Substitutions in a minibinder against Ancylostoma fatty-acid and retinol-binding protein 1

The target is fatty-acid and retinol-binding protein 1 from Ancylostoma.

Target sequence: MLEPLEAMPERLKTFLTGLSDQERAVMEEVFMKNLGKYKSYEEVKAAVEAKSPELAAKLYQPTSWLDEKAAALGPEARAYYNAMEERARRYQAYFYTGKRPTDAELKQSMVEDVNGYRALSAAGKADFQKQFPVLAKFLGSDEFYKEVQAWG

Starting binder sequence: MTEEEKEEIVKDLKKVIKKTVKSGSGDETQEQALIDLGAIAIKHGVPNKETLFAFLDQVLKASS

This is the structural model for those sequences.
Amino acid sequence: MLEPLEAMPERLKTFLTGLSDQERAVMEEVFMKNLGKYKSYEEVKAAVEAKSPELAAKLYQPTSWLDEKAAALGPEARAYYNAMEERARRYQAYFYTGKRPTDAELKQSMVEDVNGYRALSAAGKADFQKQFPVLAKFLGSDEFYKEVQAWG
Amino acid sequence: MTEEEKEEIVKDLKKVIKKTVKSGSGDETQEQALIDLGAIAIKHGVPNKETLFAFLDQVLKASS
Repeated sequence: MLEPLEAMPERLKTFLTGLSDQERAVMEEVFMKNLGKYKSYEEVKAAVEAKSPELAAKLYQPTSWLDEKAAALGPEARAYYNAMEERARRYQAYFYTGKRPTDAELKQSMVEDVNGYRALSAAGKADFQKQFPVLAKFLGSDEFYKEVQAWG
Repeated sequence: MTEEEKEEIVKDLKKVIKKTVKSGSGDETQEQALIDLGAIAIKHGVPNKETLFAFLDQVLKASS
């Protein structure tokens, strides 16, 4: 029988298998039991650092799989990636205040992501697709574009 | 977070795991899994990926 952990992305598998019982307990305490108590991402990071510097190092290391791929983007594709990431950070701020984005806000964010990709030059699209082929497939798909436009 | 909300997150995570198992290994499978996890976070109002990692850890421990 195939174990579910073995199916996970390699870096996520490495992270999960490397956690001590204490680190797991800190993750449960901070991210599951106390999810709504923090007012910002910075507050969450500070709480993890205070409770387990070792876990914080594992969670917040600057060299992740995503960081490596983003660093390989040229200026045009990198600007698009940064804009997409900035919209995602806006959702984090919403969640920390106990609010949720409306369906209209979620639709608008997805529309901006799709339109931004489609506005990239051919070179920019090729650059982004090289690093994020799965995302590029969705963002460049006419089928996905129609689904996003029909939302709500 | 209610126990019902936790159960729904767990249910969605199990779906992602099954899909990822079917897809095999590789960079594209890893990218797809991260996309799917992000969608779960938005759906359930989870504020960050680390919270999803905590849920995923519990699901994977329970499954092993």

Nothing here was measured in a lab: every structure and every outcome is a computed prediction.

1. In the starting design, our first parent, binder Leu56 rests against target Met8, Leu12 and Leu16, and Gln58 against target Met32. How would you describe the impact of p.Leu56Met/p.Gln58Asp on binding? Negative, by prediction, so the parent stays. The variant cannot be placed reliably on the target, leaving no contacts to show which substitution is responsible.

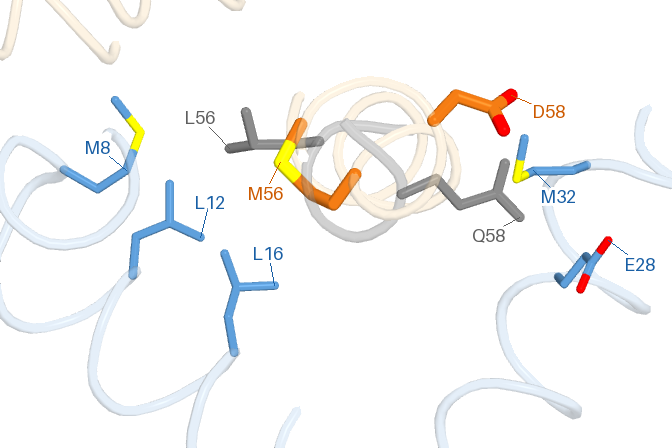
p.Leu56Met/p.Gln58Asp overlaid on the parent's pose near target Met8, Leu12, Leu16 and Met32, with old side chains gray, new ones orange and target residues blue. Throughout, dashed lines are the polar contacts of just the one model drawn; the discussion ignores those that don't recur across predictions.

2. Binder Asp57 touches target Leu16 and forms a salt bridge with target Arg24, while Lys61 has no regular partner. What is your call on p.Asp57Gln/p.Lys61Glu: keep, cut or indifferent? Indifferent; predicted binding is about flat, and the parent stays. Gln57 still touches Arg24 and Glu61 takes over the salt bridge, so one change may offset the other.

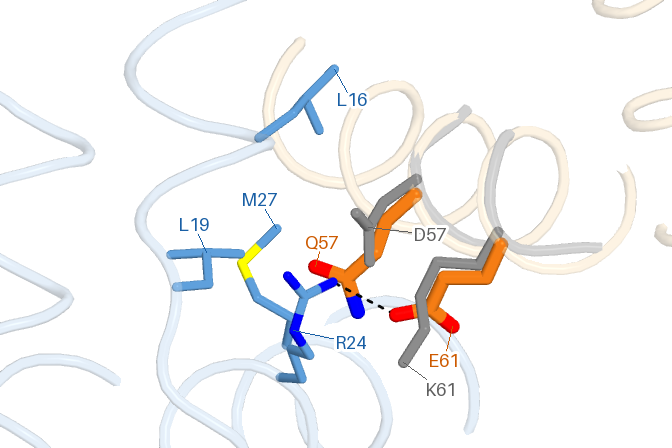
p.Asp57Gln/p.Lys61Glu with target Leu16, Leu19, Arg24 and Met27.

3. Binder Glu50 lies against target Phe31, Leu59 and Tyr60 and hydrogen-bonds to target Tyr41. If the budget covers only variants that improve binding, does p.Glu50His qualify? It doesn't; predicted binding goes down. No dependable pose emerges. A rigid ring may be unable to reproduce glutamate's reach to the tyrosine hydroxyl.

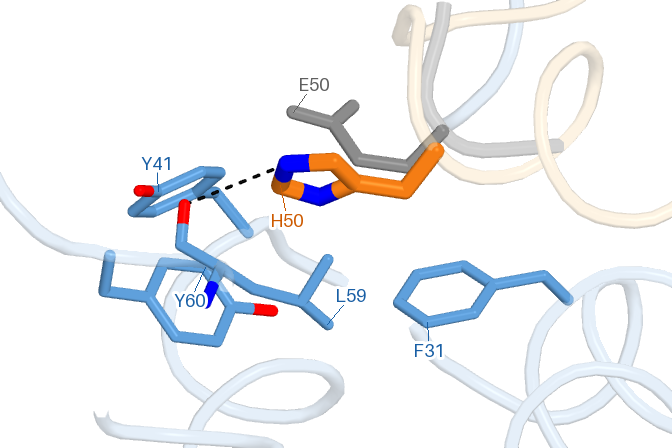
p.Glu50His with target Phe31, Tyr41, Leu59 and Tyr60.

4. Binder Gln30 touches target Pro9, and Phe55 touches target Met32. Is p.Gln30Leu/p.Phe55Tyr a gain-of-affinity pair? Yes, predicted affinity improves greatly, and this becomes the parent. Leu30 keeps Pro9 and adds target Arg11, Leu12 and Trp65, while Tyr55 stays on Met32. Leucine plausibly suits this largely nonpolar patch better than an amide does, though the pair does not separate the two contributions.

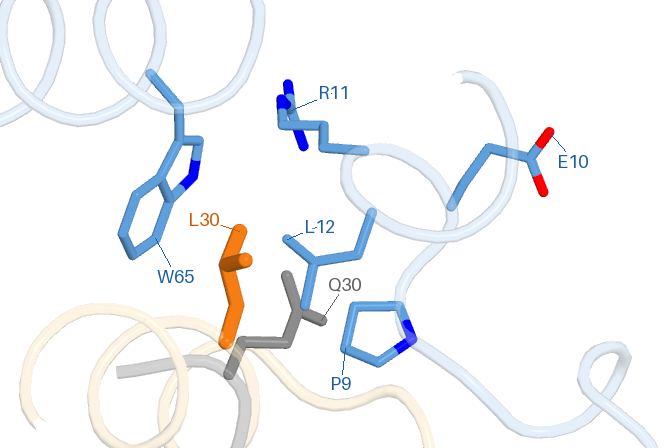
p.Gln30Leu with target Pro9, Arg11, Leu12 and Trp65.

5. Binder Thr29 touches target Pro9, and Leu30 nestles among target Pro9, Arg11, Leu12 and Trp65. How does p.Thr29Trp/p.Leu30Ile affect binding? The predicted effect is strongly negative, and the parent stays. The variant's position on the target is uncertain. A bulky indole beside a reshaped side chain may crowd the area around Pro9.

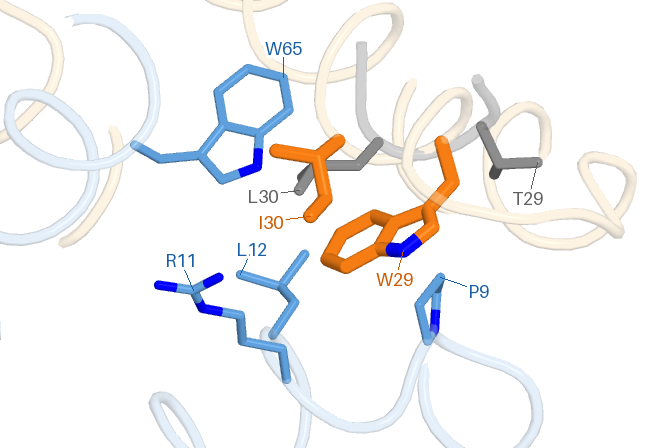
p.Thr29Trp/p.Leu30Ile with target Pro9, Arg11, Leu12 and Trp65.

6. Binder Lys49 hydrogen-bonds to target Thr63, and Lys61 sits against the like-charged target Arg24. Keep, cut or indifferent on p.Lys49Pro/p.Lys61Ile? Indifferent; computed binding hardly moves, so neither is carried forward. Both new residues lack lasting target contacts. Losing a hydrogen bond might balance relief from repulsion, or neither may matter much.

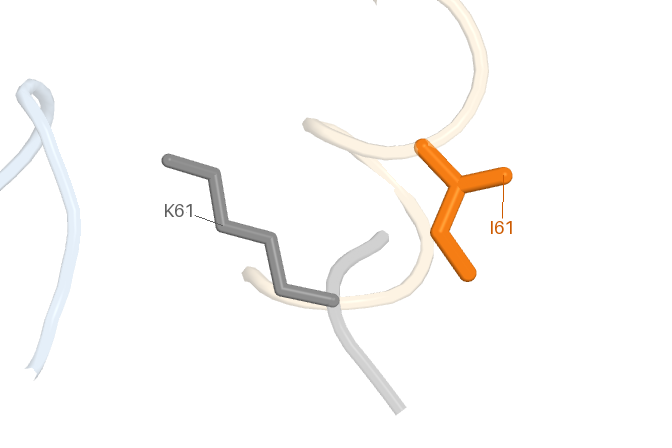
p.Lys61Ile, with the old binder overlaid on the new pose and no target residue near enough to draw.

7. Binder Phe53 contacts target Phe15 and Leu59. Does p.Phe53Tyr earn a place in a budget reserved for improvements? It doesn't; predicted binding is about level. Tyr53 keeps both partners and reaches target Pro62, while binder Lys49 loses its bond to target Thr63. The shared aromatic ring probably does the work.

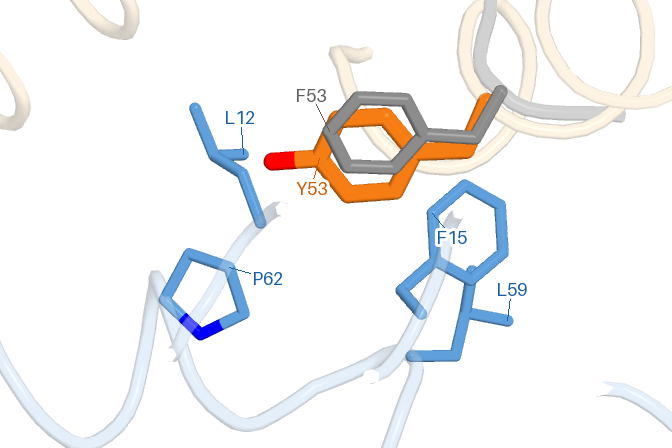
p.Phe53Tyr with target Leu12, Phe15, Leu59 and Pro62.

8. Binder Lys49 touches and hydrogen-bonds to target Thr63. Is p.Lys49Thr a gain-of-affinity substitution? No, predicted affinity is essentially unchanged, and the parent stays. Thr49 makes no persistent target contact. Together with the proline variant, this suggests that the bond to Thr63 is dispensable.

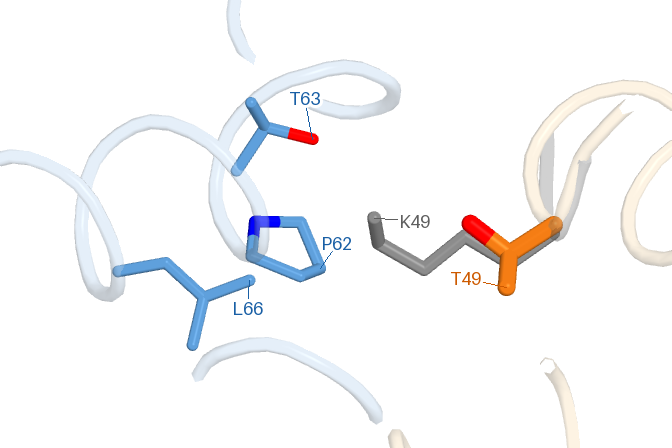
p.Lys49Thr with target Pro62, Thr63 and Leu66.

9. Binder Asp27 leans on target Trp65, which Leu30 also touches along with target Pro9, Arg11 and Leu12. What is the impact of p.Asp27Asn/p.Leu30Thr? Negative, most likely, as predicted binding falls; the parent stays. Asn27 retains Trp65, but Thr30 reaches only Pro9 and Trp65. The shorter, more polar threonine may underfill the patch, although Asn27 could share the blame.

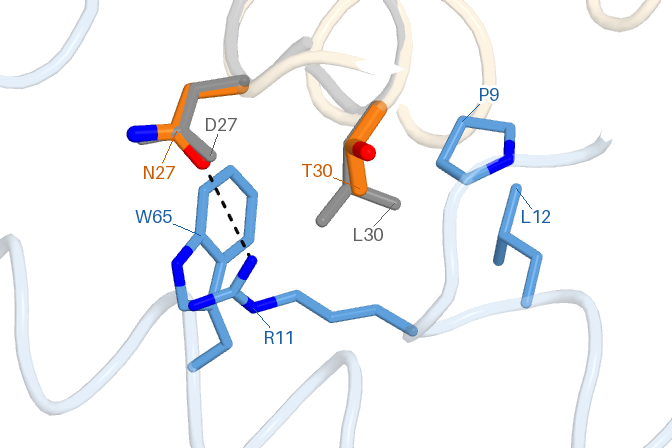
p.Asp27Asn/p.Leu30Thr with target Pro9, Arg11, Leu12 and Trp65.

10. Binder Asp57 forms a salt bridge with target Arg24. What is the call on p.Asp57Gln alone? Indifferent; modelled binding is about the same, and Asp57 stays. Gln57 hydrogen-bonds to Arg24 and touches target Leu19. A neutral polar partner apparently serves this arginine about as well as a charged one.

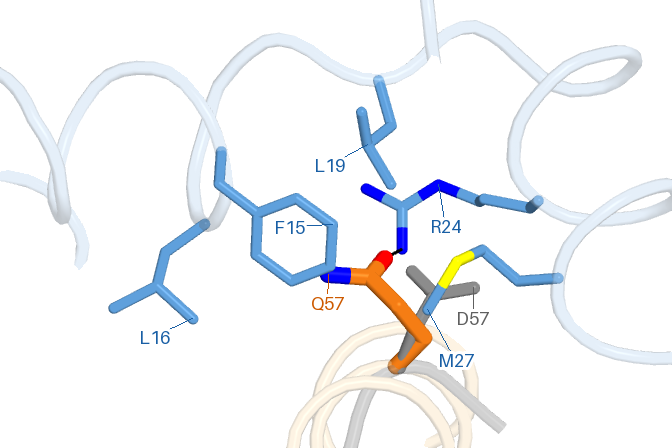
p.Asp57Gln with target Leu16, Leu19 and Arg24.

11. Binder Gly24, in a loop, skims target Ala7, Met8 and Pro9, and Asp27 touches target Trp65. Would p.Gly24Met/p.Asp27Thr qualify for funding as an improvement? It wouldn't; predicted binding drops sharply, and no trustworthy pose is found. The loop may need glycine's small size or backbone freedom, but Thr27 cannot be ruled out as the cause.

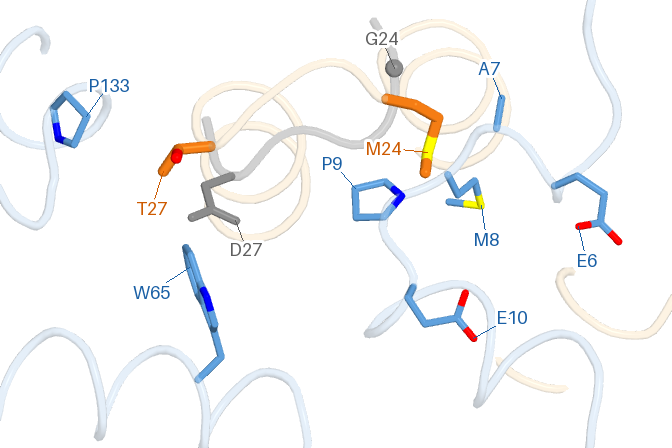
p.Gly24Met/p.Asp27Thr overlaid on the parent's pose near target Ala7, Met8, Pro9 and Trp65.

12. Binder Glu31 contacts target Trp65, Phe132 and Val134 and hydrogen-bonds to the backbone of target Val134 and Leu135, while Leu56 only grazes target Leu16. Does p.Glu31Lys/p.Leu56Gly gain affinity? No, predicted affinity is far lower, and the parent stays. The binding arrangement becomes unclear. Lysine cannot accept hydrogen bonds from backbone NH groups as glutamate can, and glycine may also loosen the binder's third helix.

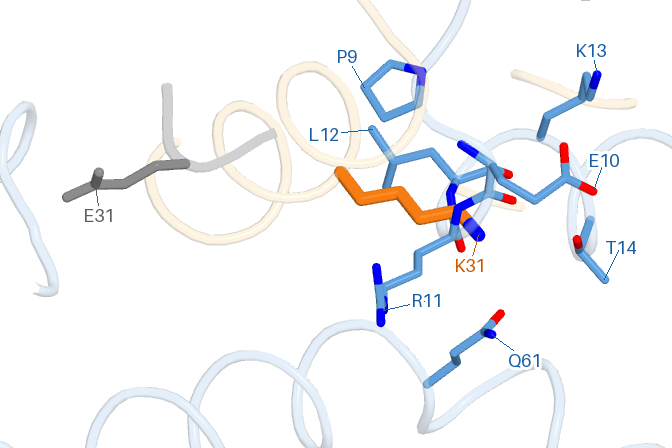
p.Glu31Lys overlaid on the parent's pose, with target Pro9 through Thr14 and Gln61.

13. Binder Leu30 touches target Pro9, Arg11, Leu12 and Trp65. How would you describe the impact of p.Leu30Ile by itself? Negative in the prediction, so Leu30 stays. Ile30 loses Arg11 and Leu12, just as threonine did. Both branch next to the backbone, which suggests that leucine's shape matters as well as its hydrophobicity. The steeper predicted loss in variant 5 implies that Trp29 added harm.

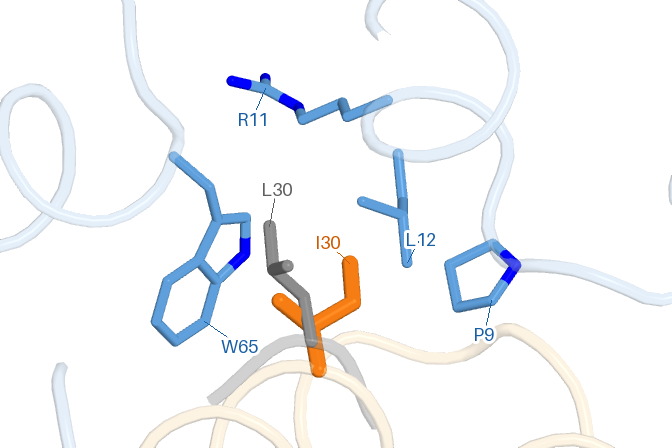
p.Leu30Ile with target Pro9, Arg11, Leu12 and Trp65.

14. Binder Ala33 just brushes target Leu12. Keep, cut or indifferent on p.Ala33Leu? Keep; predicted binding improves, and this is the new parent. Leu33 settles against target Pro9, and binder Asp27 gains a salt bridge with target Lys69, though some first-helix contacts are lost. The larger side chain probably covers nonpolar surface that alanine leaves open.

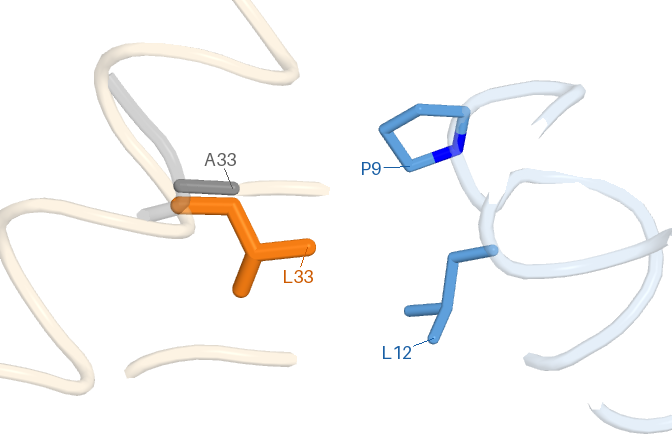
p.Ala33Leu with target Pro9 and Leu12.

15. Binder Ile17 lightly touches target Pro4 and Met8, while Glu50 contacts target Phe31, Leu59 and Tyr60 and hydrogen-bonds to target Tyr41. Does p.Ile17Tyr/p.Glu50Ile make an improvements-only budget? It doesn't; computed binding goes down. Tyr17 gains contacts, including hydrogen bonds to the backbone of target Glu3, Pro4 and Leu5, but Ile50 loses both tyrosines and binder Leu33 leaves target Pro9. Losing Glu50 is a plausible cause, given the histidine result, but Tyr17 may contribute.

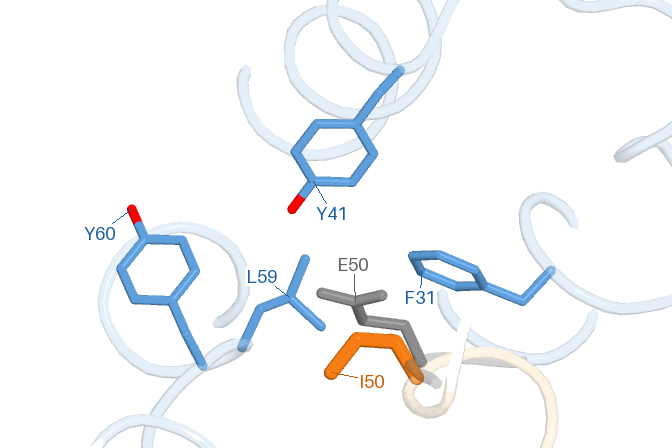
p.Glu50Ile with target Phe31, Tyr41, Leu59 and Tyr60.

16. Binder Glu28 lies against target Pro133 and Val134, and Leu56 against target Leu12. Is there an affinity gain from p.Glu28Ser/p.Leu56Ile? No, predicted affinity stays about the same, and the parent stands. Ser28 only skims the same partners and Ile56 grazes target Leu16. New contacts from binder Phe53 to target Leu12, Pro62 and Thr63 may compensate.

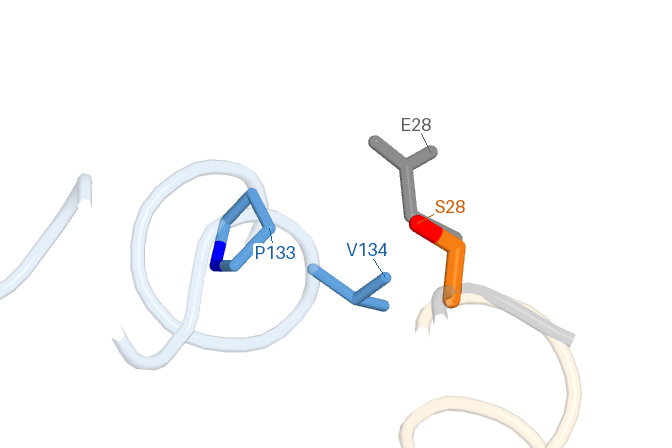
p.Glu28Ser with target Pro133 and Val134.

17. Binder Glu28 touches target Pro133 and Val134, and Thr51 touches target Phe31 and Leu35. What impact does p.Glu28Met/p.Thr51Leu have? Positive, by prediction, and this becomes the parent. Met28 makes only glancing contact and Leu51 has no consistent partner, so their own contacts do not explain it. The binder may sit differently: its Met1 and Ile9 now reach target Leu35, and its Lys6 hydrogen-bonds to the backbone of target Lys33. Neither substitution can be credited alone.

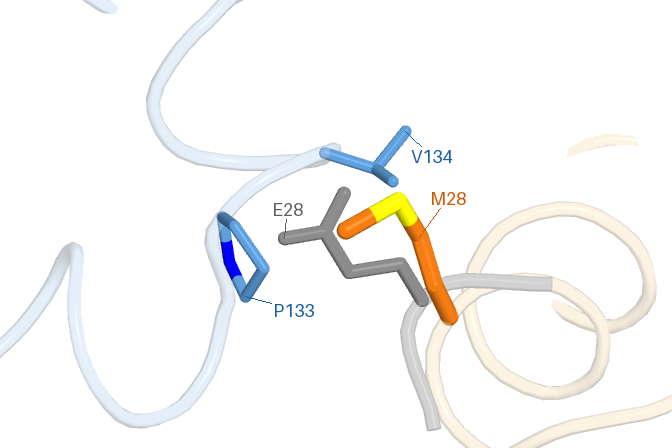
p.Glu28Met with target Pro133 and Val134.

18. Binder Glu31 touches target Trp65, Phe132, Pro133 and Val134 and hydrogen-bonds to the backbone of target Val134 and Leu135. What is your call on p.Glu31Asn? Cut; predicted binding worsens greatly. Asn31 keeps only its contact with Val134, and the backbone hydrogen bonds vanish. Glutamate's length and charge likely suit these NH groups at the start of a target helix, which also fits the lysine result.

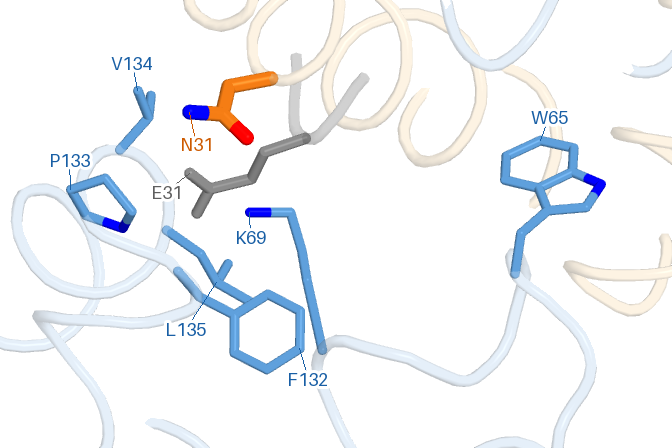
p.Glu31Asn with target Trp65, Phe132, Pro133, Val134 and Leu135.

19. Binder Val10 rests on target Met32, and Gly26 grazes target Pro9. If only improvements are funded, does p.Val10Ala/p.Gly26Lys qualify? It doesn't; predicted binding is about flat. Ala10 just brushes Met32 and Lys26 finds no stable partner. These contacts seem peripheral, and binder Ala54, which now reaches Met32, may make up some of the loss.

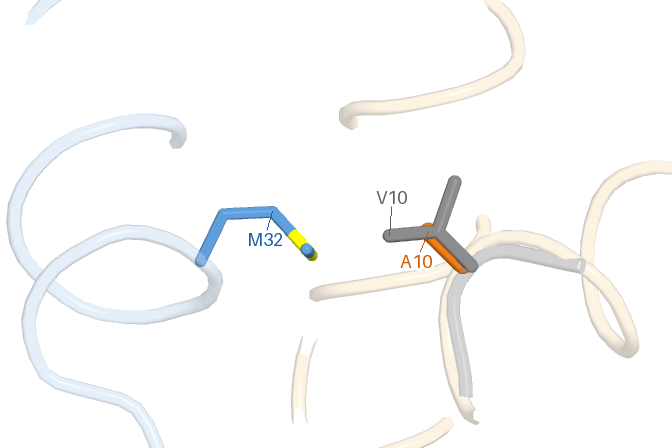
p.Val10Ala with target Met32.

The best design overall is variant 17, carrying p.Glu28Met/p.Gln30Leu/p.Ala33Leu/p.Thr51Leu/p.Phe55Tyr. It is predicted to bind far better than the start, with a confidently modelled interface.

Final binder sequence: MTEEEKEEIVKDLKKVIKKTVKSGSGDMTLEQLLIDLGAIAIKHGVPNKELLFAYLDQVLKASS

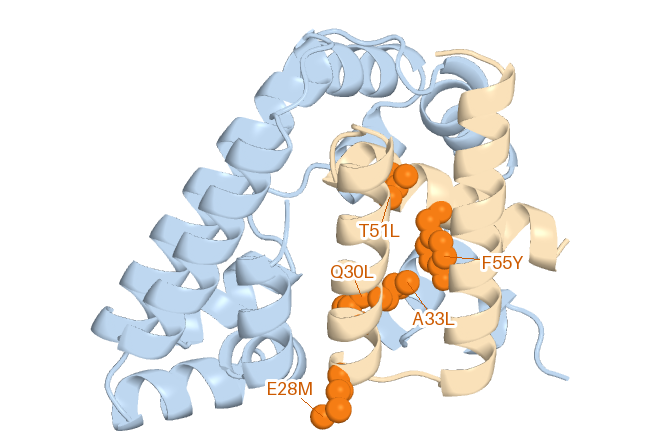
The whole final complex, with the target pale blue, the binder pale orange and side chains that differ from the start as orange spheres.

What does this target want from a binder? The predictions favor glutamate at binder position 31, hydrogen-bonded to the backbone of target Val134 and Leu135. They favor leucine at 30, against target Pro9, Leu12 and Trp65, and leucine over alanine at 33, also against Pro9. Glutamate is favored at 50, beside target Phe31 and a tyrosine hydroxyl: Tyr41 in earlier poses, Tyr96 in the final one. Nonpolar side chains complete the modelled interface, with binder Phe53 on target Phe31, Leu59 and Tyr60, and binder Leu56 on target Leu12, Phe15 and Leu16. Met28, Leu51 and Tyr55 in the binder are supported only as members of pairs.

Binder positions 49, 57 and 61 appear tolerant of the changes tried, as does tyrosine at 53. The predictions argue against shortening Glu31 to asparagine, branching next to the backbone at 30, and histidine or probably isoleucine at 50. Tryptophan at 29, lysine at 31 and methionine in place of loop Gly24 are also best avoided, although each was tried only alongside another substitution.